Tuning a minibinder against a helix-turn-helix protein from Sharpea azabuensis

The target is a helix-turn-helix protein from Sharpea azabuensis, or possibly one domain of it.

Target sequence: MFYFRSNIVLLMNQNDLSLRGLSREAGISRTSIRNILKLEDFSNVTLGSAIKLSEYFDISLDDLLYRDLGKD

The binding site lies in the second half of the chain and combines hydrophobic side chains, loop backbone and acidic residues. The binder has 94 residues and meets this site with its first two helices.

Starting design: SDDDDDDDDDDDLDADDLKDFRDFANALRYIIRAVSGNASPTRLSTAATILRILLQRYSPGRFERLLNRFQRRNPGEADRLLRALAAIEAIIAQ

Predicted starting complex, target first:
């Protein structure tokens, strides 16, 4: 089960980040963020973008993709 | 013949193959950095996840071709790459 979209939405809300803000801070294109927010599977998301998000939020890629961060 | 080695250059790639190689290369650079640098559980976990995804996304033959292309374009990284992959495979095997 992939939680990537919901986790990114959660993290953006927790950090008061707009789409443009996340793009600037994580160094990924706004198009890549839009794709993450629209898509419910990982197949079209580049590993480069996922890695940058993992590094920015300091969360392992496994947790970011497969753990529901909203359910502590 | 080995003349086909010259046919593996970027000029032979279509747009999708170039995108795949760029993403593959970025993923490998992360793996190398995660094992070579100040390794943390988070970085090692991410590197293992990345390798697992690469092995799932690409057939064994395509994985080998992308890996060989990375090594040809990054000859200074070859030893670090092989050690990093061995370390991550050992972690996955646990």
């Amino acid at each position: 089960m992939f939680y990537f979209r919901s986790n990114i939405v959660l993290l953006m809300n927790q950090n008061d980040l707009s789409l443009r803000g996340l793009s600037r801070e994580a160094g990924i294109s706004r198009t890549s963020i839009r794709n993450i927010l629209k898509l419910e599977d990982f197949s079209n998301v580049t590993l480069g973008s996922a890695i940058k998000l993992s590094e920015y939020f300091d969360i392992s890629l496994d947790d970011l993709l497969y753990r529901d961060l909203g359910k502590d | 013949s080995d003349d086909d080695d010259d046919d593996d250059d970027d000029d032979d790639l279509d747009a999708d193959d170039l995108k795949d190689f760029r993403d593959f290369a970025n993923a490998l650079r992360y793996i190398i950095r995660a094992v070579s640098g100040n390794a943390s559980p988070t970085r090692l976990s991410t590197a293992a996840t990345i390798l697992r995804i690469l092995l799932q996304r690409y057939s064994p033959g395509r994985f080998e071709r992308l890996l060989n292309r990375f090594q040809r374009r990054n000859p200074g990284e070859a030893d670090r790459l092989l050690r990093a992959l061995a370390a991550i495979e050992a972690i996955i095997a646990q």

All structures and outcomes here are computed, so a variant's standing reflects its predicted interface and not a measured affinity.

At the start, binder helix 1 places D23 against target T46, L47 and G48, A27 against target L47, and Y30 against target I51 and E55. Helix 2 runs from binder T42, beside target S60, to binder R57, beside target F42. Each variant is made from the running best and compared with it. Mutations always refer to the binder.

Variant 1. K19->A/I50->V scores above the starting design and becomes the running best. Position 19, in helix 1, has no steady target contact in either form. In helix 2, valine packs on target I51 as isoleucine did, with one carbon fewer. Elsewhere, binder T46 gains a hydrogen bond to target S54, and binder R57 stops packing on target F42. The smaller side chain may let the helix settle more comfortably, but the two mutations cannot be credited separately.

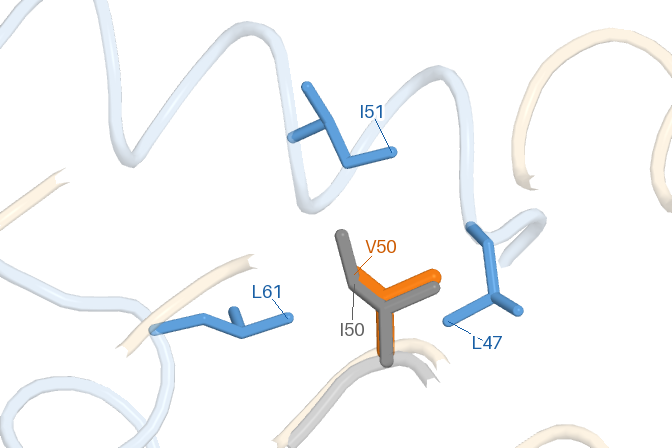
I50->V near target L47, I51 and L61, with the old side chain gray, the new one orange and target residues blue. Here and below, any dashes link polar atoms that lie close in one sampled model; the text counts only contacts that most of the models share.

Variant 2. I53->V/R57->Q scores far below the running best. Both helix 2 positions keep their partners: valine packs on target F42 and L47 and adds Y66, while glutamine still hydrogen-bonds to the backbone of target F42 and V45. Binder D23 stops packing on target T46. These modest shifts hardly explain so large a drop, though a neutral amide may hold backbone carbonyls less well than a charged arginine.

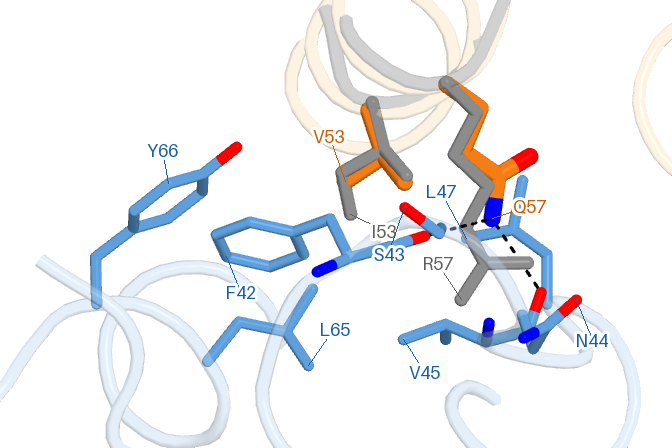
I53->V/R57->Q near target F42, V45, L47 and Y66, with the old binder laid onto the new pose.

Variant 3. D23->N/R57->E falls far below, and the binder can no longer be placed with confidence. Binder D23 had hydrogen-bonded to the backbone of target L47 and G48, at the start of a helix, where exposed NH groups suit a negative charge. Asparagine removes that charge, while glutamate at 57 cannot donate the hydrogen bonds that arginine did. Either could be responsible.

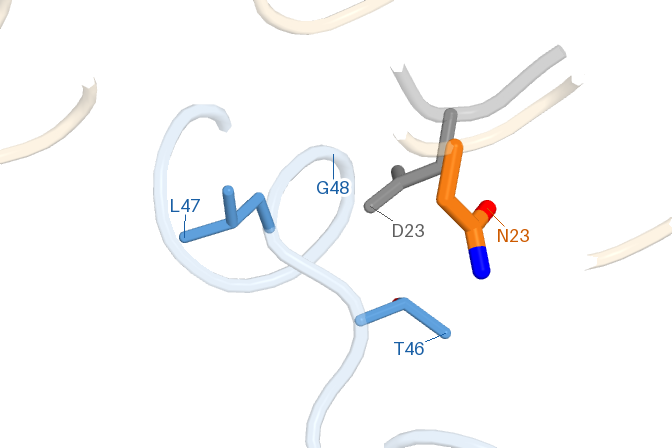
D23->N beside target T46, L47 and G48.

Variant 4. With T49->D/I53->L, the design scores far below the running best and its docking becomes uncertain. Binder T49 had packed on target L61 and D62, so aspartate would put a negative charge beside a greasy side chain and another acid. Leucine at 53 stays hydrophobic, but its different branching may fit less well against target F42 and L47.

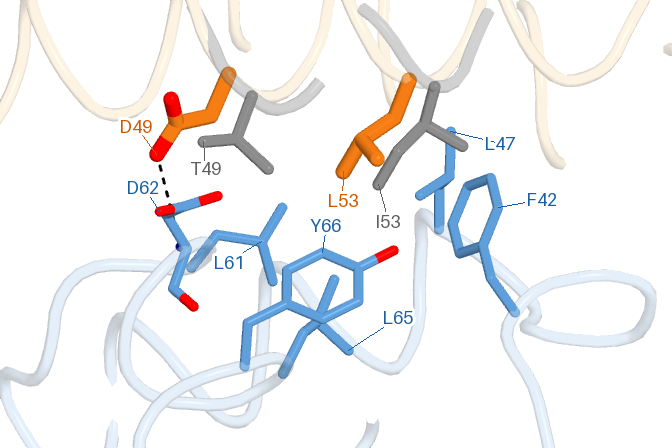
T49->D/I53->L near target F42, L47, L61 and D62.

Variant 5. Y30->I/V50->A also scores far below. Isoleucine at 30 keeps the contact with target I51 but loses tyrosine's contact with E55. Alanine at 50 only grazes target L47, I51 and L61, where valine had packed on I51. Binder T46 now leans on target I51, yet the two smaller side chains probably leave this hydrophobic patch underfilled.

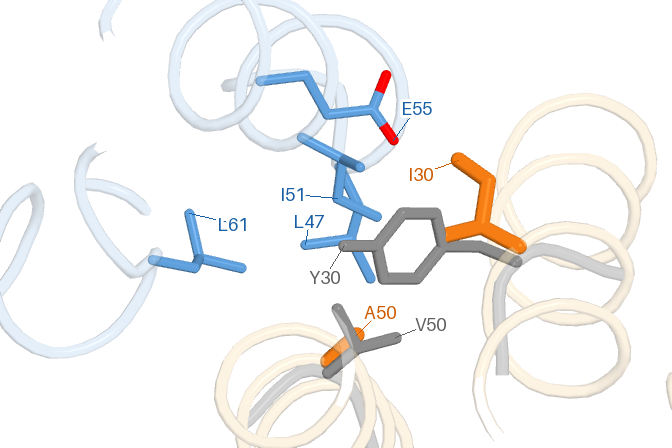
Y30->I/V50->A with target L47, I51, E55 and L61.

Variant 6. R52->L/L81->V scores above the running best and replaces it. Binder R52, in helix 2, had formed a salt bridge with target D62, whereas leucine makes no steady contact. Position 81, in helix 4, has none before or after. The bridge is evidently dispensable in this pairing, but the contacts do not account for the gain. Later variants carry both mutations, along with A19 and V50.

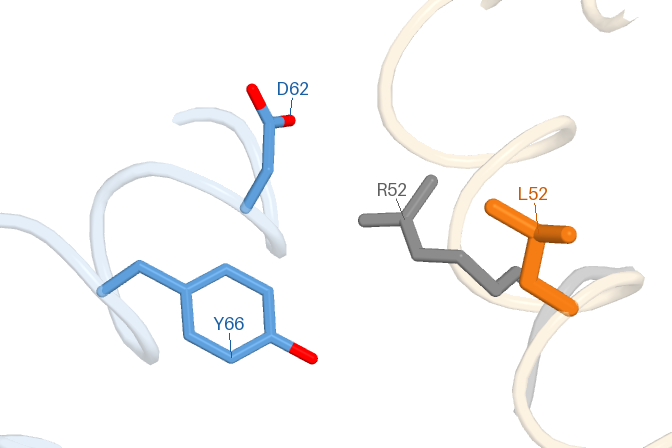
R52->L near target D62 and Y66.

Variant 7. L28->A scores about level with the running best and is not kept. Neither side chain at this helix 1 position contacts the target steadily. Target E55 picks up a hydrogen bond from binder Y30 and a salt bridge from binder R43, so added contacts need not bring a better outcome.

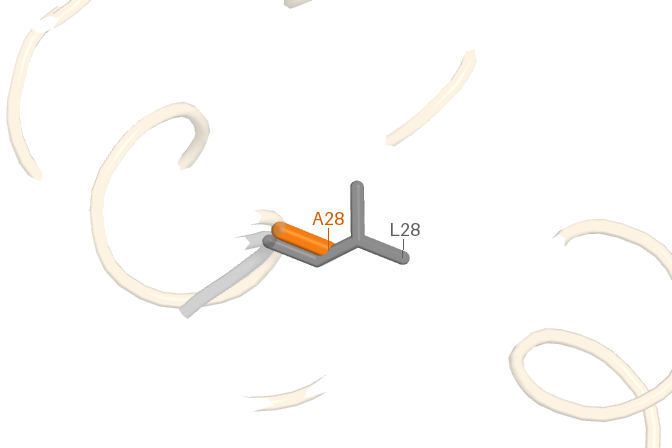
L28->A, with no target residue close enough to be drawn.

Variant 8. S45->I/V50->I lands below the running best. In helix 2, binder S45 only brushed target S60 and D62, and isoleucine packs on both. However, it offers these polar residues no hydrogen bond or complementary charge. Position 50 returns to its original, larger side chain, still on target I51, and may share the blame.

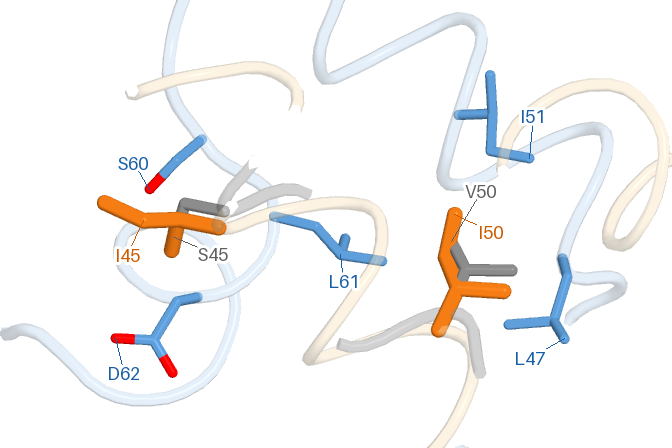
S45->I/V50->I near target L47, I51, S60, L61 and D62.

Variant 9. R43->L, on its own, scores far below. Neither arginine nor leucine holds a steady target contact at this helix 2 position, and binder R33 gains a salt bridge to target E55, so the contacts leave the loss unexplained. One possibility is that the positive charge of binder R43 matters near this acidic surface even without a fixed partner.

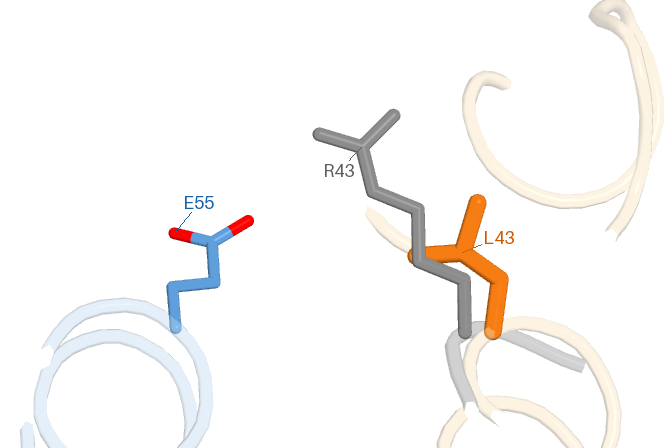
R43->L near target E55.

Variant 10. R43->W/S45->T scores far below as well. Tryptophan makes only glancing contact with target E55, threonine packs on target S60, and binder R57 loses a contact it had been making with target S43. As in variant 9, an uncharged side chain replaces binder R43, which fits a role for its charge, although threonine may contribute too.

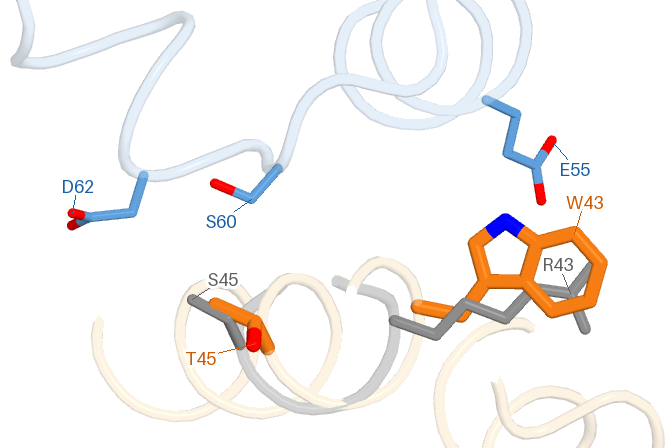
R43->W/S45->T near target E55, S60 and D62.

Variant 11. V50->I/G61->V comes in below the running best. Isoleucine again packs on target I51, and binder position 61, in helix 3, has no steady target contact either way. Together with variants 1 and 8, this suggests that valine fits position 50 better, though no variant changes that position alone. Replacing a flexible glycine might also strain the binder's fold.

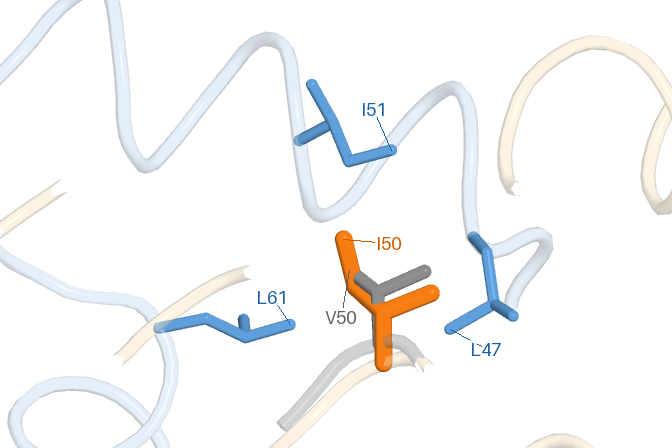
V50->I with target L47, I51 and L61.

Variant 12. I53->M/R57->E scores far below and yields no reliable binding pose. Methionine trades the compact branch that lay on target F42 and L47 for a flexible chain. Glutamate, as in variant 3, would face the backbone of target F42 and V45 without the hydrogen-bond donors of arginine.

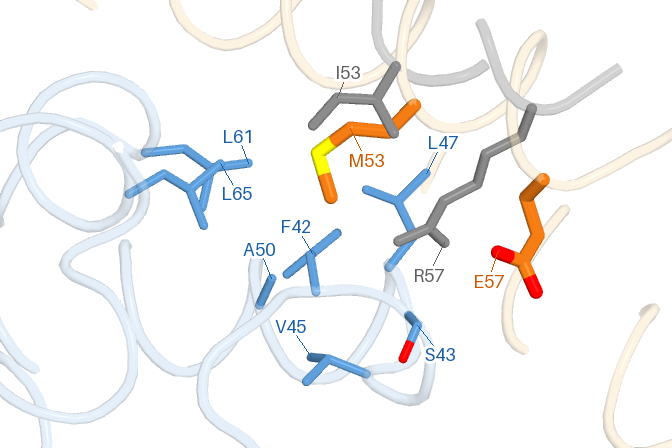
I53->M/R57->E near target F42, S43, V45 and L47.

Variant 13. L54->E/R57->K drops far below the running best, again with uncertain placement. Binder L54 had packed on target L47, a poor neighbor for a carboxylate. Lysine keeps the positive charge at 57 but lacks the broad guanidinium group that can span two backbone carbonyls. This pairing cannot show whether lysine alone would be tolerated.

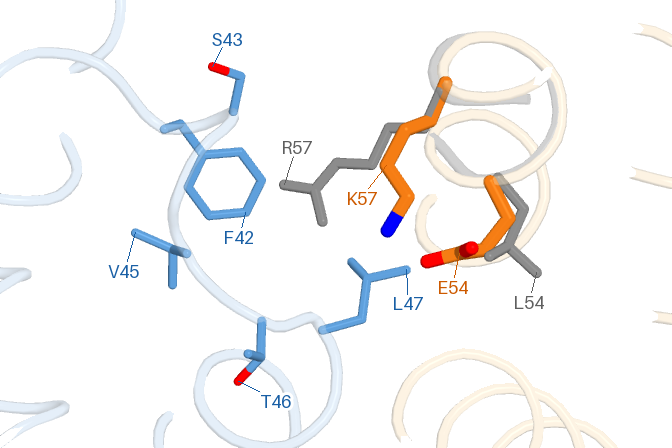
L54->E/R57->K near target F42, V45 and L47, with the variant laid onto the earlier design's pose.

Variant 14. D23->R/V50->T scores far below, and no trustworthy complex emerges. Arginine puts a long, positive side chain where aspartate accepted hydrogen bonds from the backbone of target L47 and G48. Threonine is about the size of valine but brings a hydroxyl to the hydrophobic contact with target I51. Both are plausible mismatches.

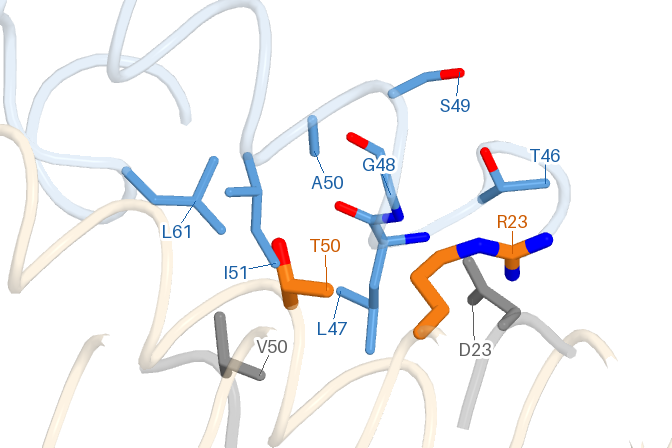
D23->R/V50->T near target L47, G48 and I51, with the variant laid onto the earlier design's pose.

Variant 15. For D23->I/R57->M, the design scores far below and its pose is in doubt. Hydrophobic side chains replace both residues that hydrogen-bonded to the target backbone around F42, V45, L47 and G48. Covering those polar groups without giving them partners is probably costly.

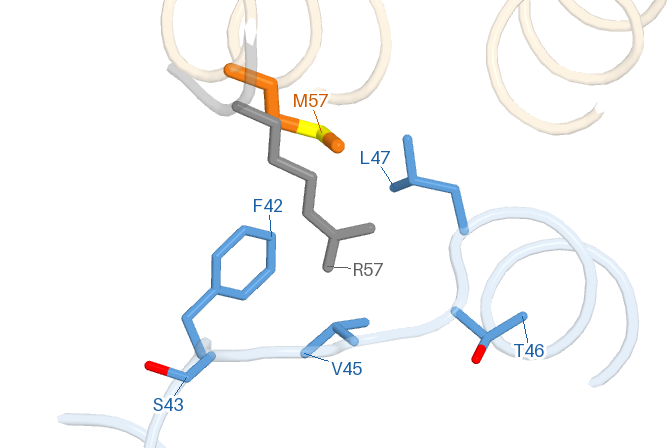
R57->M beside target F42, S43, V45, T46 and L47.

Variant 16. S45->R scores above the running best and takes its place. Where serine made only slight contact, arginine packs on target S60 and D62 and forms salt bridges with D62 and D63. Binder T42 adds packing on target I59, and binder Y30 and R43 gain polar contacts with target E55. This lone mutation earns the credit. Since isoleucine and threonine also packed here in variants that fared worse, charge pairing is the likelier reason.

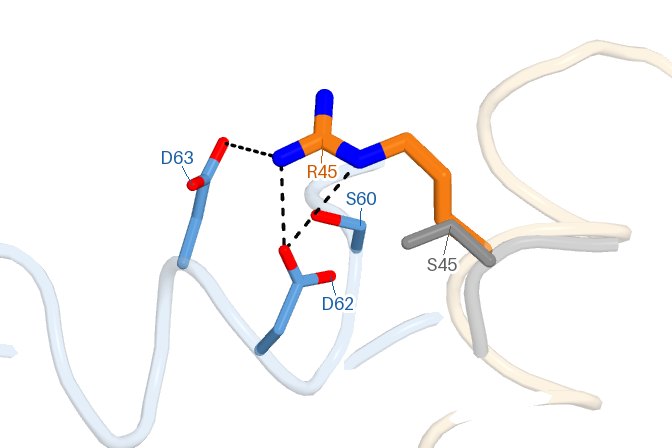
S45->R with target S60, D62 and D63.

The best design overall is variant 16, which carries K19->A/S45->R/I50->V/R52->L/L81->V. It scores far above the start, and its interface is predicted with confidence.

Final design: SDDDDDDDDDDDLDADDLADFRDFANALRYIIRAVSGNASPTRLRTAATVLLILLQRYSPGRFERLLNRFQRRNPGEADRVLRALAAIEAIIAQ

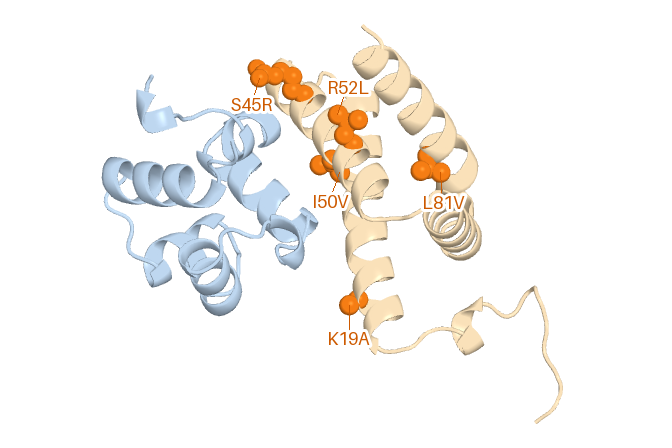
The whole final complex, with the target pale blue, the binder pale orange and side chains that differ from the start as orange spheres.

For this target, the predictions favor a closely fitted hydrophobic center. Binder A27, I53 and L54 cover target L47, with I53 also on F42. Binder Y30 and a medium-sized V50 cover target I51, while binder T46 and T49 lie on target L61. At one end of this patch, the favored partners for the target backbone are aspartate at binder position 23 and arginine at 57. Every variant altering either scores far below, though always with a second mutation present.

Along the acidic edge, the predictions favor arginine at binder position 45 for target D62 and D63, and at 43 near target E55, while the arginine at 52 can go. They argue against uncharged replacements at 43 and, less directly, against acids at 49 or 54, reshaping I53, shrinking Y30, or moving away from valine at 50.